Interviewer: The target is a phospholipid-binding protein from Lactobacillaceae.

Target sequence: MQISVPLNDHQLLDDRFGKYATEMIADHPVRSFPITITDAPANTQAFALSFIDYDAVPVSGFAWIHWLATDIPGDWHTIPENASQELAGQFIQGNNSNAGGLVNGNPNITTGYVGPQPPDQTHQYTLVVYALDQPLKLTPGFWYNEFRRAVAEHTLAQATLELPSRA

Starting nanobody sequence: EVQLVESGGGLVQPGGSLTLSCAASGSTSSIKSMAWYRQAPGKKRELVAGINAFDQPYYMDSVKGRFTISRDNAKNSVYLQMNSLRAEDTAVYYCAALVSREGIAILYWGQGTLVTVSS

In silico complex, binder last:
Amino acid sequence: MQISVPLNDHQLLDDRFGKYATEMIADHPVRSFPITITDAPANTQAFALSFIDYDAVPVSGFAWIHWLATDIPGDWHTIPENASQELAGQFIQGNNSNAGGLVNGNPNITTGYVGPQPPDQTHQYTLVVYALDQPLKLTPGFWYNEFRRAVAEHTLAQATLELPSRA
Amino acid sequence: EVQLVESGGGLVQPGGSLTLSCAASGSTSSIKSMAWYRQAPGKKRELVAGINAFDQPYYMDSVKGRFTISRDNAKNSVYLQMNSLRAEDTAVYYCAALVSREGIAILYWGQGTLVTVSS
């Protein structure tokens, strides 16, 4: 299984998905990037994804969760641009790190996609897409700990991309 | 091609109830899921409630416990029962159908039905 995300002419995640986006909620970018999925296992029933900044650890002490989603229909070849907002409810989205009790983020940006805003330098954001043998049926607003246990039980294949986003 | 027709909108007092209906016609076998969106004057269109491709209902937080989505697969229809209506629920409500065609997700939209909550 392979995944792809279009990068700009500088081999970076396009500005509209990150720090310099014009589409913002509570000063956070909310427009999700498109994802193309190829060669998924034939028995794939659903997809899940995680989008996590591990380069945030030296900055804040924590890996930063930017997007969790599951129960994406298994016959999709493309998760379209802005699916997090425009297709909210068509698949299940979890809490990002803005929902954490130590962060106490604005309630309008605690679930779904919140894009990269690296404060210091270009960070590598880790996208993982999981092909699943069945939908996970998690409750909307689920947490990463629930996600990782459920995905581990149902993963047929996974693919990983590192997506650079500029400071 | 999919056509969507909404009905059931109208004027209602705060605390009142309405039932919205949406009937799909055309190439309905390709419909993966159906949802309700709304757009208030001067605001972006937002998701209200939906039923995903795995038959799970989904609601935005401000309508949980007040709104109930249901569907009738035999009629290719989805219903939104709206209870305890508030002035902030005033909007044009749009039915949407998610179609998968060659692995590409496409949203089809109805023309909308107006809901006005006013004392």

Designer: All the structures and binding effects we discuss are computed predictions, not measurements.

Interviewer: Numbering each chain sequentially, does Ala35Gly in the binder's CDR1 cost us any binding?

Designer: No, predicted binding holds. Ala35 only grazes the target's Gln90, and glycine makes no lasting contact, so the methyl group seems to contribute little. The starting design remains the parent, the best so far and the one we build on.

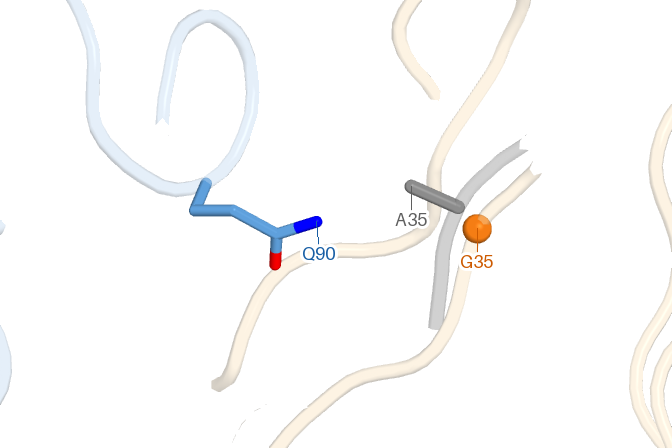
Ala35Gly beside target Gln90, with the old side chain in gray, the new residue in orange and the target in blue. Throughout, dashed lines are the polar contacts of just the one model drawn; the text counts only contacts that most of the models share.

Interviewer: What consequence does Ser100Thr in CDR3 have?

Designer: Predicted binding becomes stronger. Serine just brushes the target's Asp75 and Trp76, whereas threonine rests against both and hydrogen-bonds to Trp76. Its extra methyl probably fills space and helps orient the hydroxyl. Although the binder's Phe54 loses contact with target Pro73, this design becomes the parent.

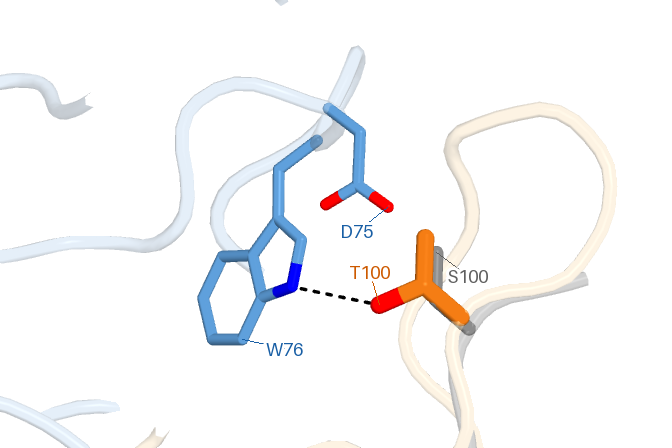
Ser100Thr with target Asp75 and Trp76.

Interviewer: Does the Phe54Tyr variant, in CDR2, bind more tightly than the parent?

Designer: No, binding is predicted to be weaker. Phenylalanine lies against the target's Ala46, Asp71 and Pro135. Tyrosine adds a hydrogen bond to the backbone of target Gln45 but gives up Ala46. Accommodating the hydroxyl may shift the ring from a better nonpolar fit. We keep Phe54.

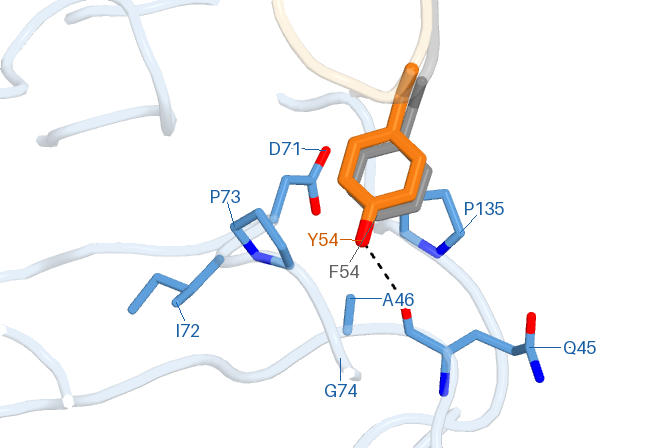
Phe54Tyr among target Gln45, Ala46, Asp71 and Pro135.

Interviewer: Does Ala105Pro in CDR3 cost us anything?

Designer: No, it gains predicted binding. Alanine touches only Trp76 on the target, while proline also reaches Pro80 and Leu87. Elsewhere, the binder's Gly103 gains a backbone hydrogen bond with target Thr78, and its Ala53 and Phe54 pick up target Pro73. The proline ring plausibly suits this hydrophobic patch and steadies the loop. It carries forward.

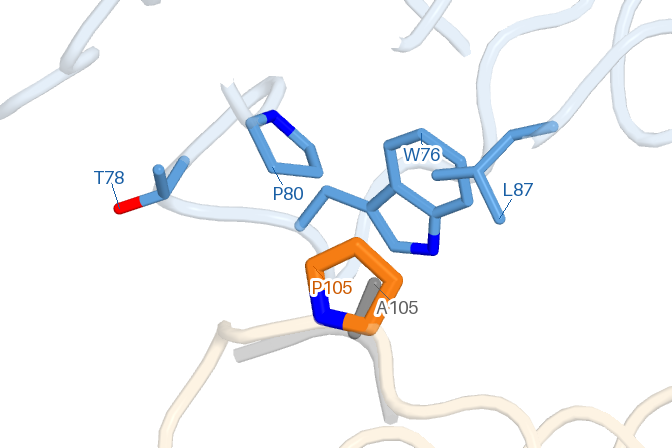
Ala105Pro with target Trp76, Thr78, Pro80 and Leu87.

Interviewer: What happens with Met34Tyr in CDR1 and Gln56Val in CDR2 together?

Designer: Modelled binding becomes stronger. Met34 has no persistent target contact, and tyrosine only skims the target's Gln90. Valine keeps glutamine's contact with target Lys137 and adds Ile92, a natural partner for a hydrophobic side chain.

The binder's Asn52 also gains contact with target Gln90, and its Thr100 a hydrogen bond to Asp75. Meanwhile, binder Lys44 loses its salt bridge to target Glu23, and binder Ala53 leaves Pro73. Neither mutation appears alone, so I can't divide the credit. Both join the parent.

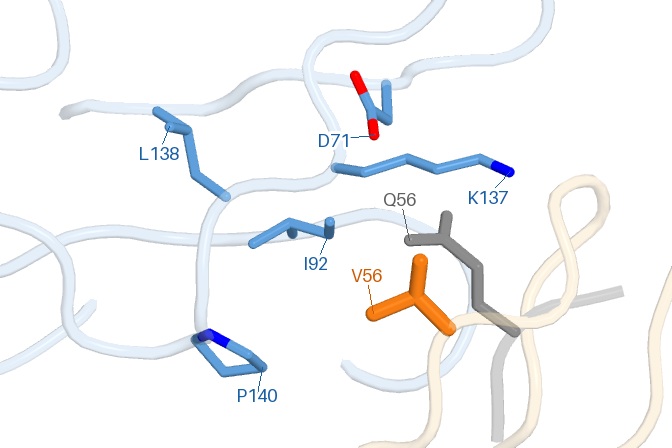
Gln56Val near target Ile92, Lys137 and Pro140.

Interviewer: Does Asn52Tyr in CDR2 give tighter binding than that parent?

Designer: No, predicted binding is far weaker. Asparagine contacts the target's Gln90, while tyrosine spreads across Gly89, Gln90, Phe91, Ile92 and Pro140. But the binder's Thr100 loses its hydrogen bond to target Asp75. I suspect the ring is too bulky here and disturbs the fit elsewhere, despite touching more of the target. The parent stays.

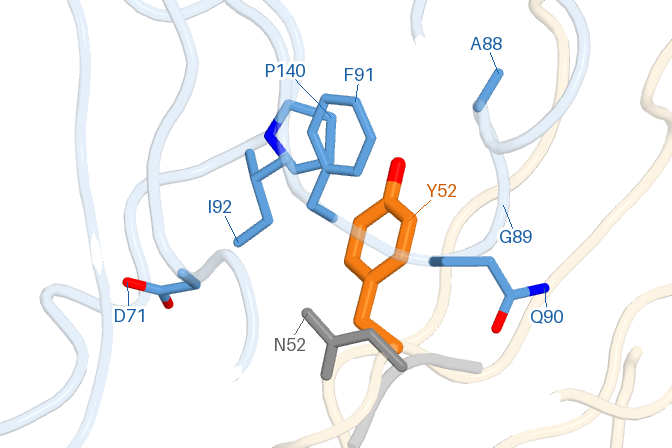
Asn52Tyr with target Gly89, Gln90, Phe91, Ile92 and Pro140.

Interviewer: Is there a cost to pairing Ser33Tyr in CDR1 with Gly103Arg in CDR3?

Designer: Yes, a large loss of predicted binding. Tyrosine still touches the target's Gln90 but lacks serine's hydrogen bond to it. Gly103 bonds backbone to backbone with target His77 and Thr78. Arginine leans on Asp75 and His77 but keeps only the His77 bond.

The binder also loses Thr100's hydrogen bond to target Asp75 and Pro105's contact with target Leu87. Either position may need a small residue, but this design can't say which. Neither mutation is kept.

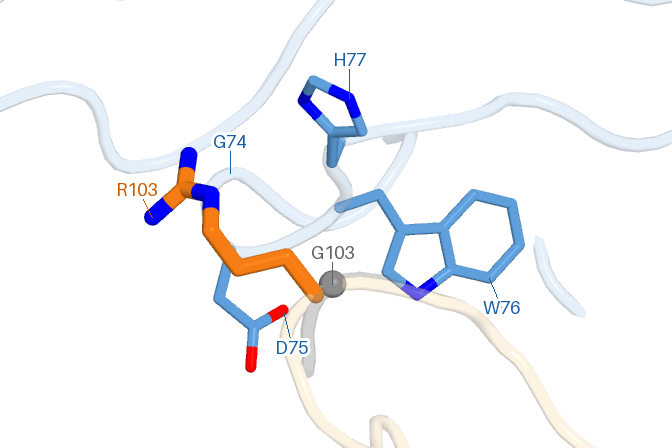
Gly103Arg beside target Asp75, Trp76 and His77.

Interviewer: What does Thr100His in CDR3 do to binding?

Designer: It becomes much weaker in the prediction. Like threonine, histidine touches and hydrogen-bonds to the target's Asp75 and Trp76, and it even reaches Pro73. The contacts therefore don't explain the loss. Thr100 stays.

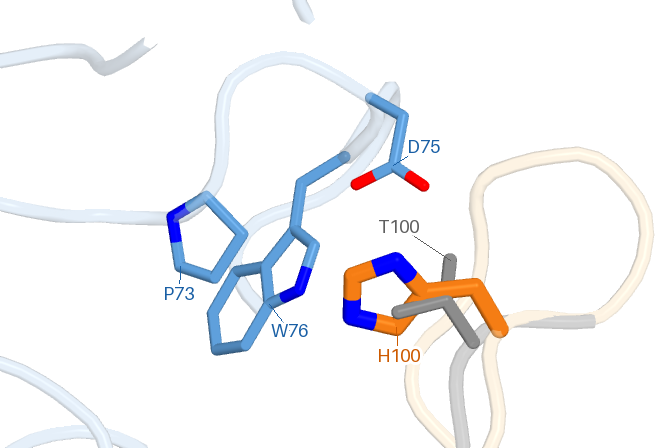
Thr100His with target Pro73, Asp75 and Trp76.

Interviewer: Does the Thr100Gly variant bind more tightly than the parent?

Designer: No, it is expected to bind far more weakly. Without a side chain, the position loses its packing and hydrogen bonds with the target's Asp75 and Trp76. That suggests threonine is a real anchor for the loop, and we retain it.

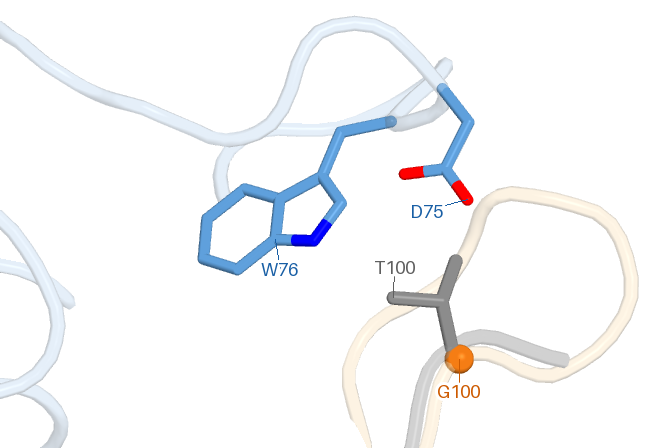
Thr100Gly beside target Asp75 and Trp76.

Interviewer: Do we lose anything with Tyr58Asn in CDR2?

Designer: No, computed binding is about the same. Both residues sit against the target's Pro140, and asparagine adds a hydrogen bond to the backbone of target Ala88. That bond may make up for the smaller surface, or the position may simply be tolerant. With no clear gain, the parent keeps Tyr58.

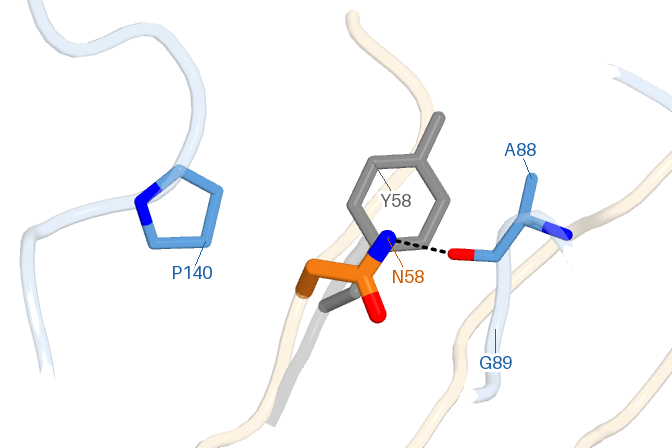
Tyr58Asn with target Ala88, Gly89 and Pro140.

Interviewer: What follows from combining Lys32Arg in CDR1 with Pro105Phe in CDR3?

Designer: Predicted binding becomes far weaker. Arginine preserves lysine's salt bridge with the target's Asp75. Phenylalanine keeps proline's contacts with target Pro80 and Leu87 but loses Trp76.

Along CDR3, Thr100 and Gly103 lose their hydrogen bonds to target Asp75 and Thr78 respectively, and the binder's Leu107 parts from target Leu87. This suggests a displaced loop, though the pair doesn't isolate either mutation. Both are left behind.

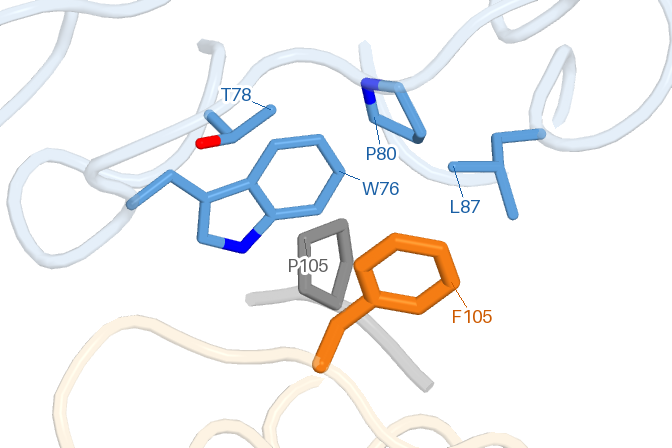
Pro105Phe with target Trp76, Thr78, Pro80 and Leu87.

Interviewer: Does a design with Pro105Trp alone bind more tightly than the parent?

Designer: No, modelled binding is much weaker. Of proline's target partners, tryptophan keeps only Pro80, losing Trp76 and Leu87. The same interactions of binder Thr100, Gly103 and Leu107 disappear as with phenylalanine. Since a single mutation reproduces those losses, I infer that a large aromatic cannot support the loop shape that compact proline allows. Pro105 stays.

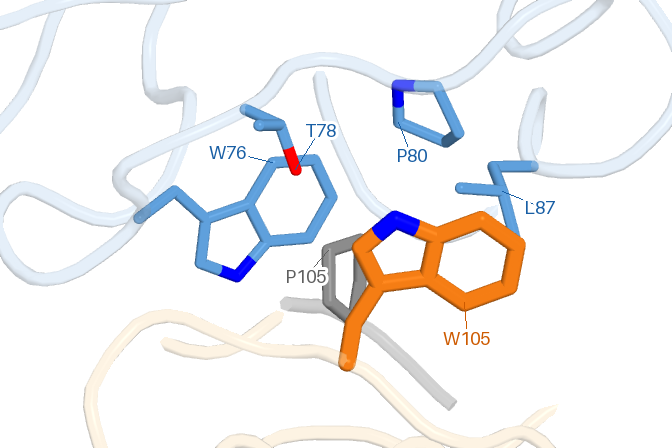
Pro105Trp with target Trp76, Thr78, Pro80 and Leu87.

Interviewer: Does Thr100Tyr cost us any binding?

Designer: Yes, a great deal, according to the prediction. Tyrosine still lies against the target's Asp75 and Trp76, but threonine's hydrogen bonds to them are gone. Its hydroxyl probably sits too far from the backbone to replace them. Taken with serine, glycine and histidine, this points to a site that suits a short, branched, polar side chain. We keep threonine.

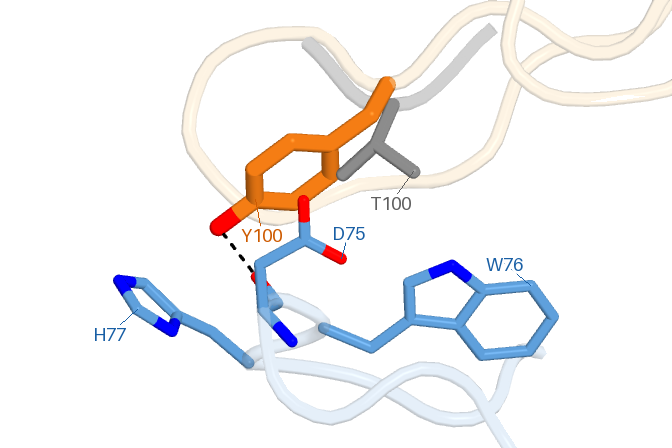
Thr100Tyr beside target Asp75, Trp76 and His77.

Interviewer: What consequence does Asn52Thr in CDR2 have?

Designer: Binding is predicted to strengthen. Threonine keeps asparagine's contact with the target's Gln90 and adds Phe91. Tyrosine reaches Phe91 too, so that contact alone is not enough. The likely advantage is that threonine offers some nonpolar surface without the bulk. This design becomes the parent.

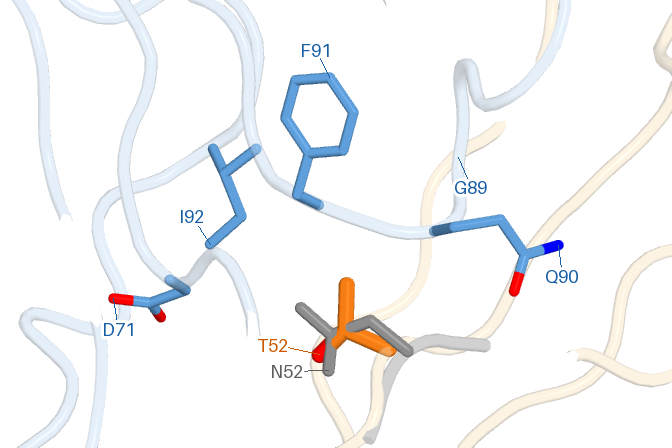
Asn52Thr near target Gln90, Phe91 and Ile92.

Interviewer: Does the Phe54Arg variant bind more tightly than this parent?

Designer: No, predicted binding is far weaker. Phenylalanine nestles against the target's Ala46, Asp71 and Pro135, but the arginine variant can't be placed reliably on the target, so I can't describe its contacts. Although Asp71 might look like a partner for a positive charge, the site seems to prefer a nonpolar ring. The parent is unchanged.

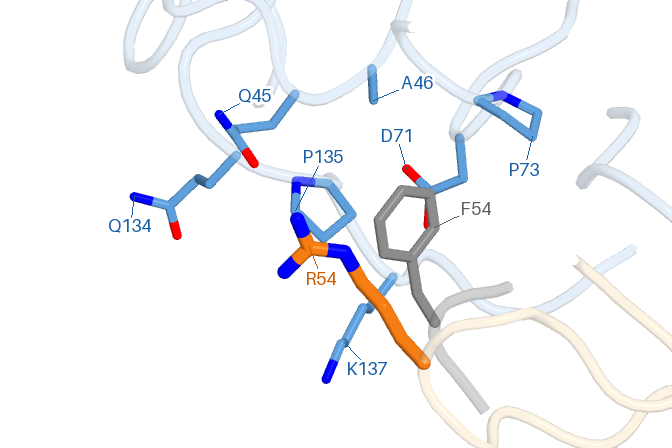
Phe54Arg laid onto the parent's pose, near target Ala46, Asp71 and Pro135.

Interviewer: Is there a cost to Phe54Lys?

Designer: Yes, predicted binding falls sharply. The modelled arrangement is again too uncertain to show what replaces phenylalanine's contacts. A flexible, charged chain is probably a poor substitute for a flat hydrophobic face, which also fits the milder loss with the more polar ring of tyrosine. Phe54 stays.

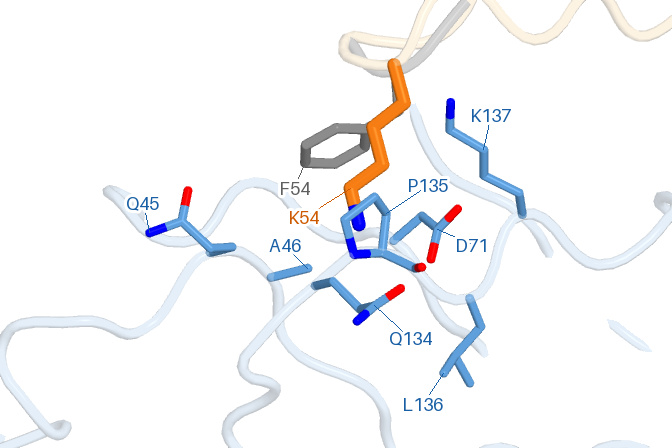
Phe54Lys superimposed on the parent's pose, near target Ala46, Asp71 and Pro135.

Interviewer: What effect does Ile106Lys in CDR3 have?

Designer: Essentially none on predicted binding. Neither isoleucine nor lysine makes a sustained contact with the target, even though the binder's neighbouring Pro105 and Leu107 do in the parent. The side chain presumably points away from the interface. The mutation is not carried forward.

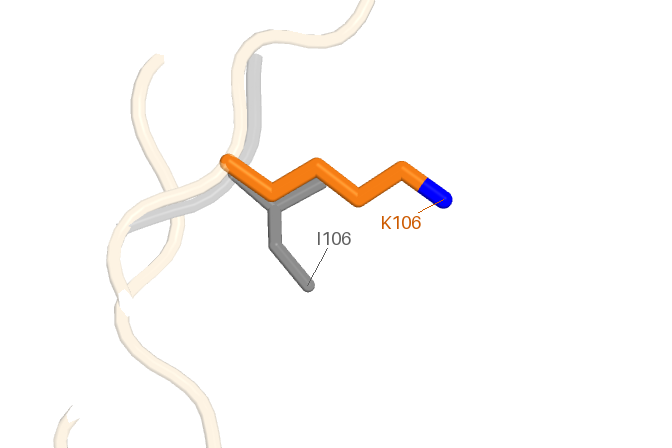
Ile106Lys, with no target residue close enough to be drawn.

Interviewer: Which design ranks best overall?

Designer: The one carrying Met34Tyr, Asn52Thr, Gln56Val, Ser100Thr and Ala105Pro. It is predicted to bind far better than the starting design, and its interface is modelled with confidence.

Its sequence is: EVQLVESGGGLVQPGGSLTLSCAASGSTSSIKSYAWYRQAPGKKRELVAGITAFDVPYYMDSVKGRFTISRDNAKNSVYLQMNSLRAEDTAVYYCAALVTREGIPILYWGQGTLVTVSS

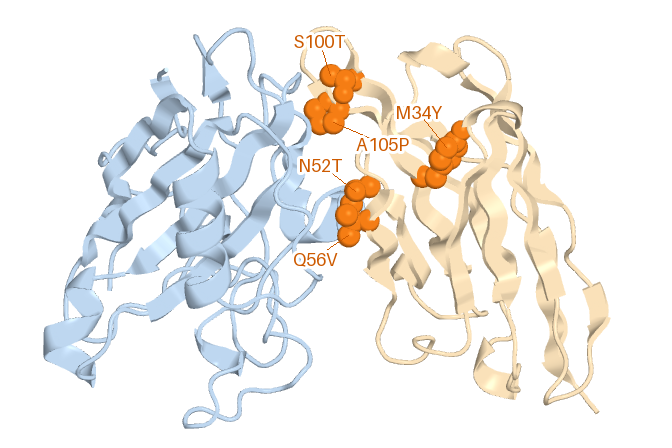
The whole final complex, with the target in pale blue, the binder in pale orange and the side chains that differ from the start as orange spheres.

Interviewer: What does this target want from a binder?

Designer: The predictions favor a close-fitting CDR3. Thr100 supplies a short, branched side chain that hydrogen-bonds to the target's Asp75 and Trp76. Gly103 pairs with the backbone of target His77 and Thr78, and Pro105 sets a compact ring against target Trp76, Pro80 and Leu87.

In CDR2, they favor a small threonine at 52, against target Gln90 and Phe91, and a nonpolar phenylalanine at 54, against target Ala46, Asp71 and Pro135. Hydrophobic Val56 meets target Ile92, Lys137 and Pro140, though its benefit is seen only together with the binder's Tyr34.

Around these, the binder keeps Lys32's salt bridge to Asp75, hydrogen bonds from Ser33 to Gln90 and from Tyr37 to the Glu86 backbone, and packing through Leu47, Leu98 and Leu107. Its positions 35, 58 and 106 tolerate the mutations tried.

The predictions argue against a bulky ring at 52, 100 or 105, glycine at 100, a hydroxyl or positive charge at 54, and enlarging 33 and 103 together. They favor added contact that comes from a snug fit and leaves the CDR3 hydrogen bonds intact.